The target is a bacterial lipoprotein signal peptidase, or possibly one domain of it. The site is mostly helical, with leucines and methionines flanked by acidic side chains, and it extends onto nearby strands and loops.

Target sequence: MPQPSNTTVIKATRYWLEHAVIGFNFCPFAKREFVRQSIRYWVSEADKIETALEDLMAAVTELEKDSSIETTLLILPQGFADFDDYLDLLDMANQLMAMQELEGIFQLASFHPDYCFDGQLKNDPANYTNRSPYPMLHLLREASIEKALEFVDDPDAIPERNVEFAREKGADVFKAILSDSLLNKEAD

The starting design is a 63-residue minibinder: MWFTRDRDRDRFGFLRPDDEQAEEDARRLRAKWRRVGRRLGMTDEQVEEGIAAVNERLRRALQ

A model of the two together, with the target as the first chain:
Amino acid sequence: MPQPSNTTVIKATRYWLEHAVIGFNFCPFAKREFVRQSIRYWVSEADKIETALEDLMAAVTELEKDSSIETTLLILPQGFADFDDYLDLLDMANQLMAMQELEGIFQLASFHPDYCFDGQLKNDPANYTNRSPYPMLHLLREASIEKALEFVDDPDAIPERNVEFAREKGADVFKAILSDSLLNKEAD
Amino acid sequence: MWFTRDRDRDRFGFLRPDDEQAEEDARRLRAKWRRVGRRLGMTDEQVEEGIAAVNERLRRALQ
């Protein structure tokens, strides 16, 4: 079974970023880095947790050495399609980051095609704030987050607004964007 | 996304399984820590720290 090329995976991810994340303002800080081309798209060949974590640690090293990269999306098109398998990865990734004393320097955000927030039904449209074309770990610099929040009075308002917006919009628009991303439509 | 938080999510808190499933999940995660330790060249102490975290979460899930 052929696997998508790196170009195919990156195009899908960029389409989703432009039309969902940026387009519906789920992350008000994403547009700057998208336009500046300071997002590193790391397409991993990992299909097992140990190789995904090895790639994560390599991505940390890359960010430590290259300040021109603001943030990294570690994209996992070859595995972790099962959301429970992805949650094992996320749990162990967060523990590994803590054991390596990287908390406070970097943090992880999570995205998955079947993402479901704790305590929400799987069909809740609010889950689409974190549903991506492929499983991925988003590696962020804490310094970047601190700068982005410098002028925000209530950071909790961002996810609260996102939930309300997504529920009012309904799931169909997000499903269409995700489907279109996998058809490799061009990001604008 | 940059700030969309996935706080408080862990394997044993999501749609909490019955005790038998939680025990099975813990066994799977402990085995995964041993494989990760070998691949990444982690010390025995680091692997045991990962395993201890699994055991603590299982204990909380079963209470």

All structures and binding effects here are computed, and it would take experiments to confirm them. Each round is compared with the reference, meaning the best design so far.

Round 1 is Leu40Ile, in the binder's first helix. According to the structural model, it decreases binding. Leucine rests against target Glu54, and isoleucine keeps that contact and also reaches target Leu96, so the contacts don't explain the loss. Isoleucine branches close to the backbone, which may suit this helical position less well. Leucine stays.

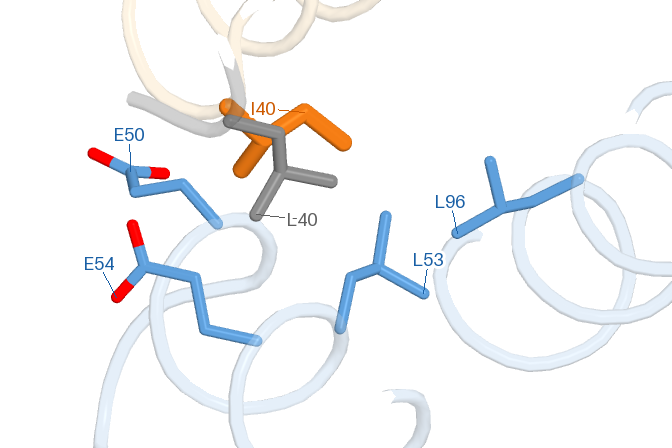
Leu40Ile, with the old side chain in gray, the new one in orange, and target Glu50, Leu53, Glu54 and Leu96 in blue. Throughout, dashed lines are the polar contacts of just the one model drawn; the text goes by what most predictions agree on, which may be fewer bonds.

In round 2, the Arg11Tyr variant, modelled with the target, appears to be a weaker binder. Arg11, in the binder's N-terminal loop, forms salt bridges with target Asp84 and Asp88, while tyrosine finds no lasting partner. A neutral ring presumably cannot replace a positive charge beside this acidic pair, and arginine is kept.

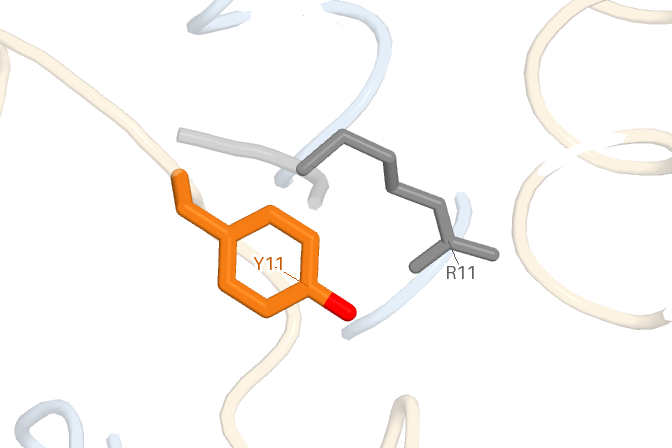
Arg11Tyr, with the old binder superimposed on the new pose.

Round 3 tries Arg5Met in the same loop. Between the reference and this variant, neither is predicted to bind better. Arginine only grazes target Phe117, and methionine only grazes target Pro155, so there seems little to gain or lose. A new contact between binder Met42 and target Leu96 brings no net benefit, and the reference stands.

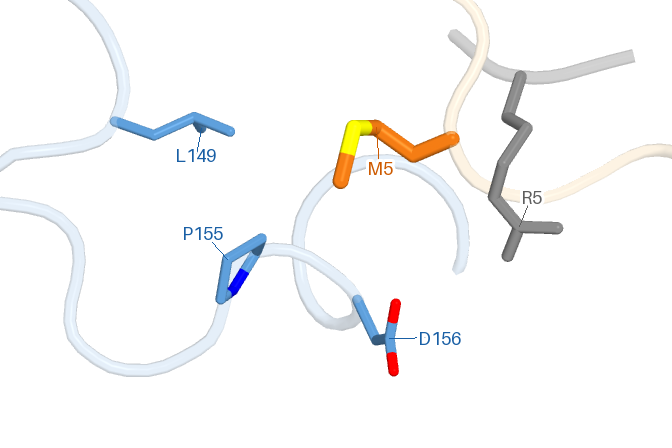
Arg5Met near target Leu149, Pro155 and Asp156.

As for Arg35Ala in round 4, predicted binding is essentially unaffected. This first-helix arginine lies against target Glu50 and forms a salt bridge with it, whereas alanine hardly reaches it. Salt bridges often contribute little when water competes for both charges, which may apply here. The substitution is not adopted.

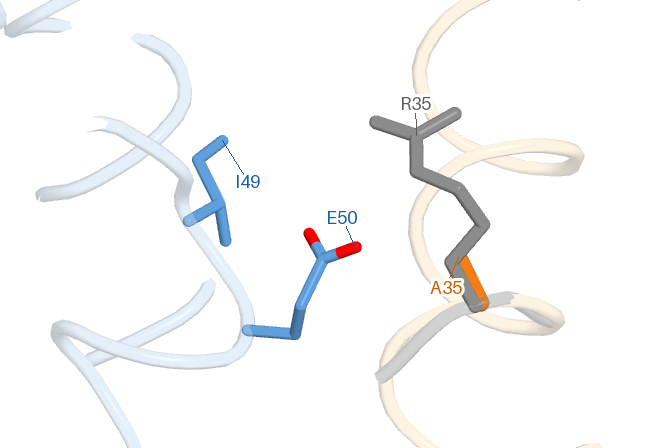
Arg35Ala beside target Ile49 and Glu50.

Round 5 combines Val36Trp and Arg57Asn, and the model has binding falling sharply. In the reference, binder Val36 fits against target Glu50, Leu53 and Met92, and Arg57, on the binder's second helix, pairs with target Asp91. The variant cannot be placed reliably, so its contacts are unknown. Crowding by tryptophan, the missing charge or both could be responsible, and neither substitution is kept.

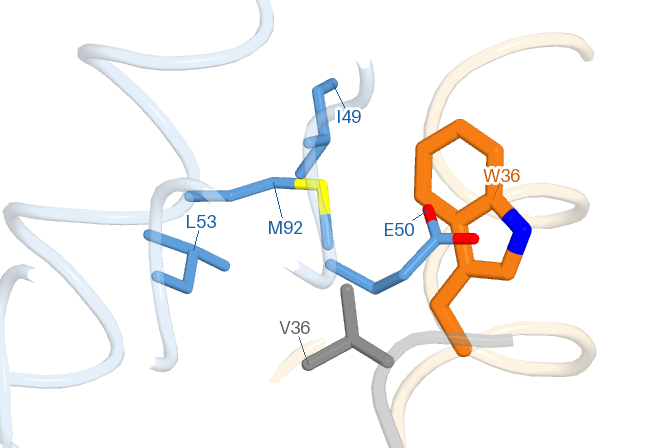
Val36Trp with target Ile49, Glu50, Leu53 and Met92.

Round 6 makes Arg28Ala and Arg39Asn in the first helix, and the modelled variant seems no different as a binder. Alanine gives up a salt bridge to target Asp88, and asparagine trades one with target Glu54 for a hydrogen bond to target Glu50. The binder shifts, gaining contacts from its Trp2 to target Ile145 and Leu149 while its Arg11 loses the bridge to target Asp84. Gains and losses may roughly cancel. The reference is unchanged.

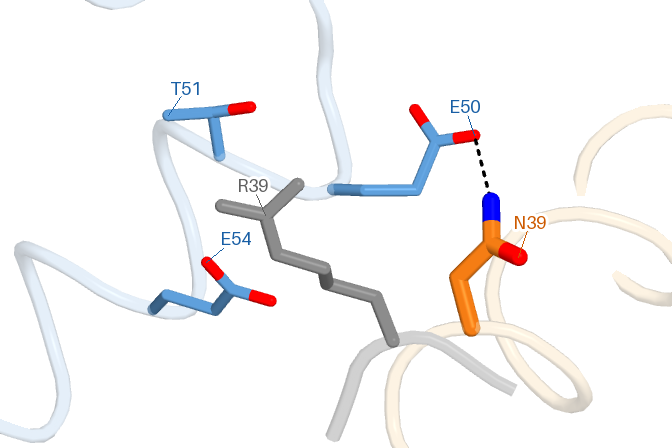
Arg39Asn with target Glu50, Thr51 and Glu54.

Round 7 sets Val36Ile against the reference, and the better predicted binder is the reference. Isoleucine still meets target Glu50 and Met92, but touches Ile49 in place of Leu53. Binder Trp33 and Arg39 also lose their packing against target Leu96 and Glu54 respectively, although the N-terminal loop gains contacts. Even one extra carbon may disturb how the helix sits, and valine stays.

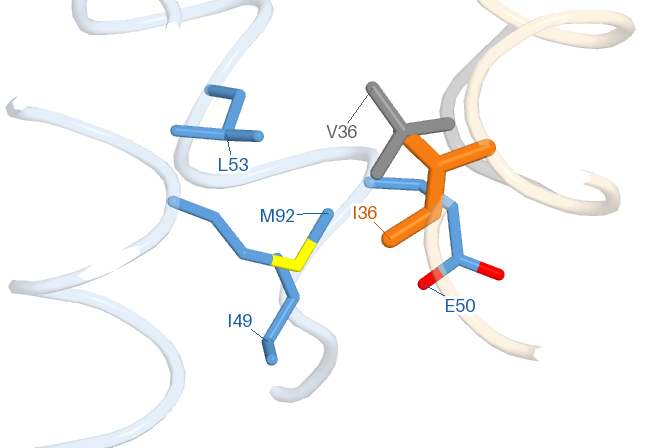
Val36Ile among target Ile49, Glu50, Leu53 and Met92.

With Met1Ile in round 8, computed binding is about the same. The binder's first residue exchanges packing against target Leu17, Cys27 and His138 for glancing contact with target Leu149 and Ile158. Chain ends are often mobile, so the methionine contacts may be worth less than they appear. The substitution is set aside.

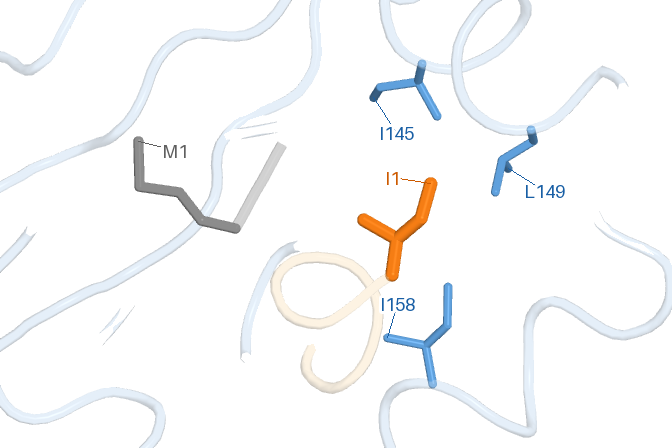
Met1Ile near target Ile145, Leu149 and Ile158, with the old binder overlaid on the new pose.

Round 9 pairs two loop substitutions, Thr4Arg and Met42Leu. According to the model, they increase binding. Threonine has no stable target contact, and arginine just brushes target Gln107. Just past the first helix, a methionine that scarcely reaches target Met99 becomes a leucine seated on target Leu96, a good hydrophobic match. Elsewhere, binder Arg7 gains a backbone hydrogen bond with target Asp118 and binder Asp8 engages target Leu90 and Ser110, while the salt bridges from binder Arg11 to target Asp84 and binder Arg28 to target Asp88 drop out. Neither substitution can be credited alone, and both enter the new reference.

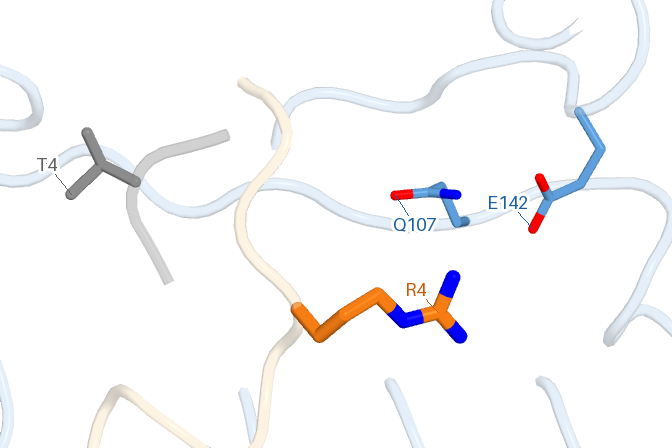
Thr4Arg near target Gln107 and Glu142, with the old binder overlaid on the new pose.

In the case of Lys32Ala, round 10, predicted binding improves. This first-helix lysine touches target Ile49 and Met92 and forms a salt bridge with target Asp88. Alanine keeps only the Met92 contact, and binder Arg28 resumes its pairing with target Asp88. A plausible reading is that a small, helix-favoring residue sits more comfortably against the methionine while a neighbor supplies the charge. Ala32 is carried forward.

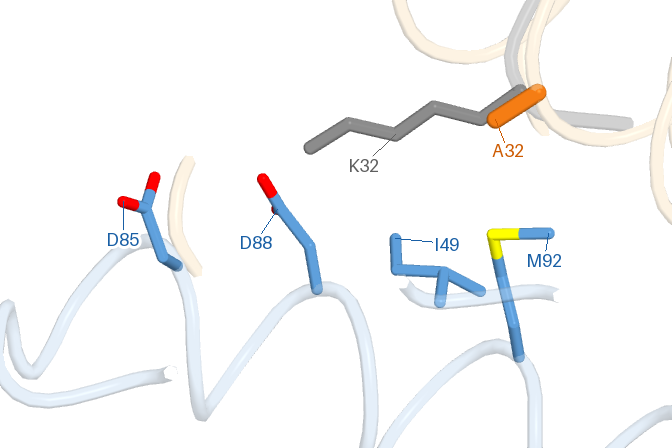
Lys32Ala with target Ile49, Asp85, Asp88 and Met92.

Round 11 compares Leu42Tyr with the reference, and the model favors the reference. Both side chains lie against target Leu96, but with tyrosine present, binder Leu40 loses its hold on target Leu53 and Leu96. The larger ring may displace that neighbor at a cost that new contacts elsewhere do not repay. Leucine is retained.

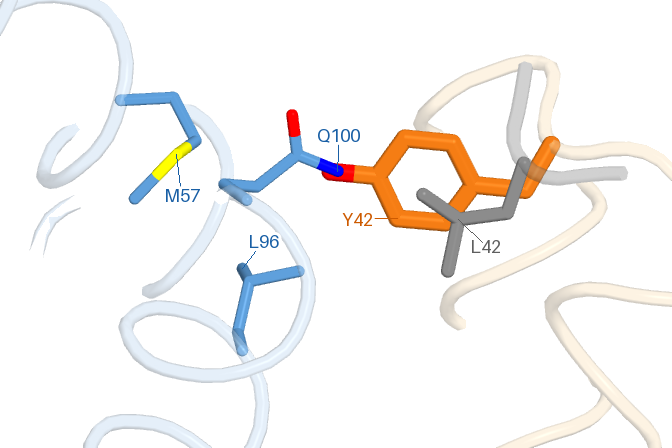
Leu42Tyr beside target Met57, Leu96 and Gln100.

Round 12 introduces Trp2Asn and Trp33Thr, and predicted binding suffers badly. In the binder's loop, Trp2 covers target Cys27, Ala30, His138 and Leu140. In its first helix, Trp33 spans target Met92, Gln95 and Met99. The variant has no trustworthy bound arrangement. Small polar residues probably cannot replace such broad nonpolar surfaces, though the loss cannot be divided between the two. Both tryptophans stay.

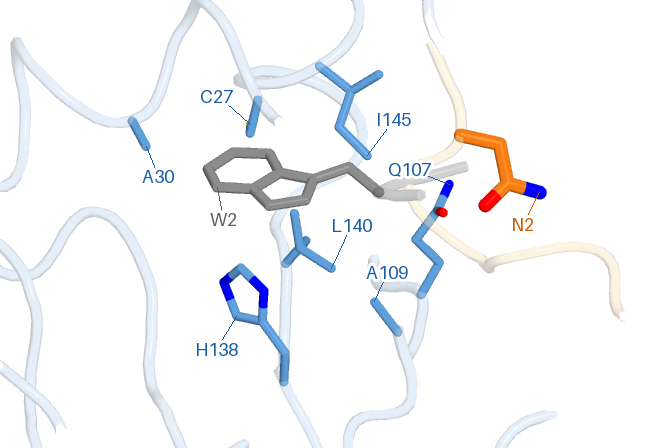
Trp2Asn, with the variant placed on the earlier pose, near target residues including Cys27, Ala30, His138 and Leu140.

Round 13 is Asp8Pro, which by the model leaves binding about where it is. Aspartate touches target Leu90 and hydrogen-bonds to target Ser110 and Tyr115. Proline instead rests on target Leu87 and Tyr115, while binder Arg9 gains a salt bridge to target Asp84 and a backbone hydrogen bond to target Cys116. The loop seems to swap one set of interactions for another of similar worth, and the reference keeps aspartate.

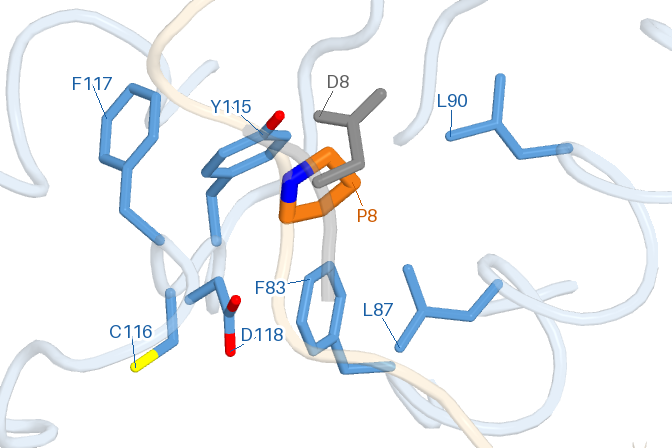
Asp8Pro with target residues including Leu87, Leu90, Tyr115 and Cys116.

The Leu29Tyr variant of round 14, modelled in the complex, looks like a weaker binder. This first-helix leucine leans on target Asp88, and tyrosine adds a hydrogen bond to it and a contact with target Met92. However, the binder moves, separating its Phe3 from target Pro159 and its Asp8 from target Leu90 and Ser110. Making room for the ring may cost more than the local gains return, so leucine stays.

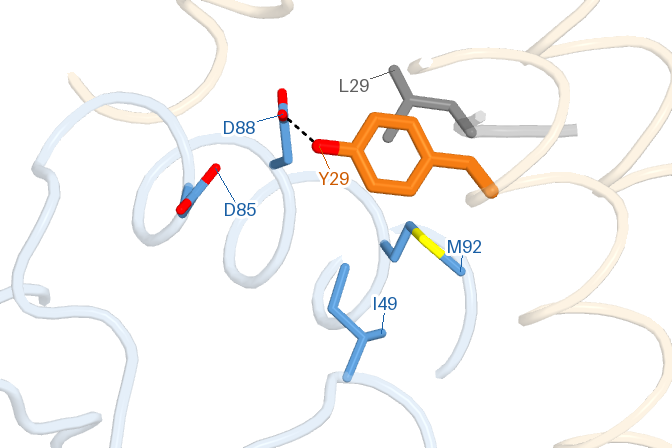
Leu29Tyr with target Ile49, Asp85, Asp88 and Met92.

Round 15 is Leu40Asn, and of the two designs the reference is by far the better predicted binder. Leucine now nestles among target Leu53, Glu54 and Leu96. Asparagine gives that up for a backbone-mediated hydrogen bond with target Gln100, and the binder shifts and loses loop contacts. Taken with Leu40Ile, this suggests that the position needs both leucine's nonpolar character and its shape. The substitution is dropped.

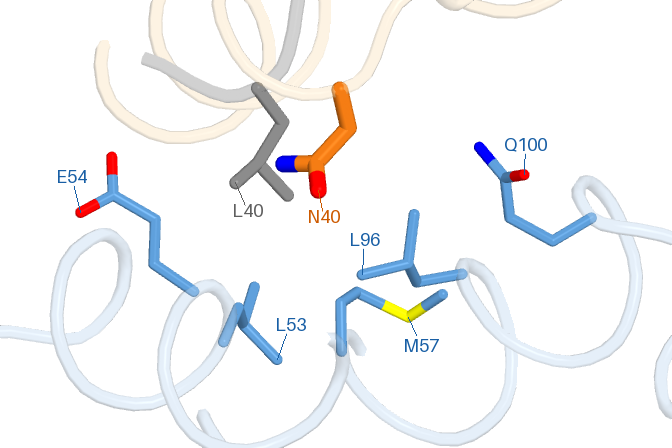
Leu40Asn among target Leu53, Glu54, Met57, Leu96 and Gln100.

With Phe12Asp in round 16, computed binding improves. This loop phenylalanine has no consistent target partner, and aspartate only skims target Asp118, so direct contacts don't explain the gain. The pose changes, bringing binder Arg11 onto target Leu87 and binder Arg57 into a salt bridge with target Asp88. Against that, binder Phe3 and Asp8 lose contacts, and binder Asp10 approaches the like charge of target Asp118. The benefit may come indirectly, from how the loop settles. Asp12 joins the reference.

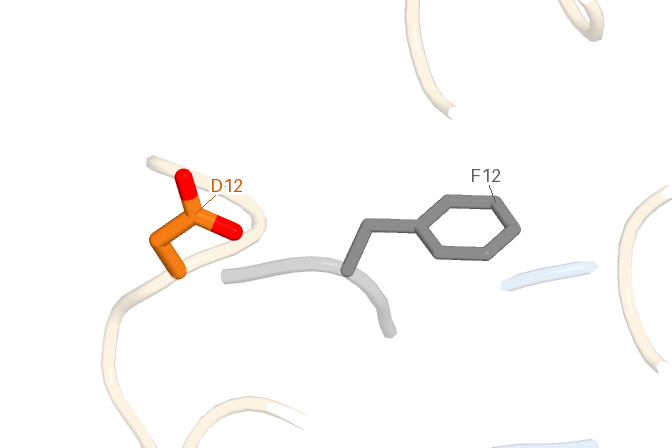
Phe12Asp, with the old binder superimposed on the new pose.

Round 17 tries Val36Trp alone, and according to the model it decreases binding. Valine touches target Glu50 and Leu53. Tryptophan also reaches target Glu54, Met57 and Leu96, hydrogen-bonding to Glu54. But the binder is repositioned, pulling its Arg28 and Leu29 off target Asp88 and its Ala32 off target Met92. As with isoleucine, extra bulk seems to unseat the helix. The loss is smaller than in round 5, but the references differ, so the gap cannot be assigned to Arg57Asn. Valine is kept.

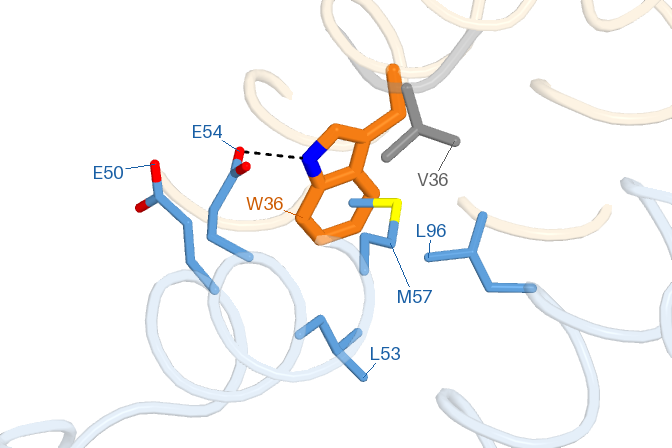
Val36Trp with target Glu50, Leu53, Glu54, Met57 and Leu96, the old binder overlaid on the new pose.

The best design overall is the round 16 variant, which carries Thr4Arg, Phe12Asp, Lys32Ala and Met42Leu. It is predicted to bind far better than the start, with a confidently modelled interface.

Its sequence is: MWFRRDRDRDRDGFLRPDDEQAEEDARRLRAAWRRVGRRLGLTDEQVEEGIAAVNERLRRALQ

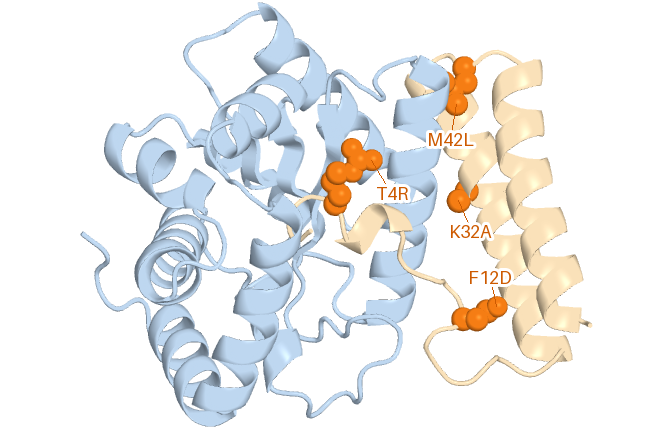
The whole final complex, with the target in pale blue, the binder in pale orange and the side chains that differ from the start as orange spheres.

For this target, the predictions favor a closely fitted hydrophobic face over target Leu53, Met92, Leu96 and Met99. On the binder, that means small residues at Ala32 and Val36, leucines at 40 and 42, and a broad aromatic at Trp33. Binder Trp2 and Phe3 cover a second patch around target Cys27, although the two tryptophans are only tested together. Around the edge, binder arginines complement the target's acids. Binder Arg11, near target Asp84 and Asp88, has the clearest support, while binder Arg28, Arg35 and Arg39 appear replaceable.

The binder's loop tolerates the substitutions tried at 1, 5 and 8, and does better in the model with aspartate than phenylalanine at 12. The predictions argue against added bulk at binder positions 29, 36 and 42, a polar or beta-branched residue at 40, and losing the charge at 11. They tend to favor a side chain that keeps the whole binder seated over a larger one that adds contacts only locally.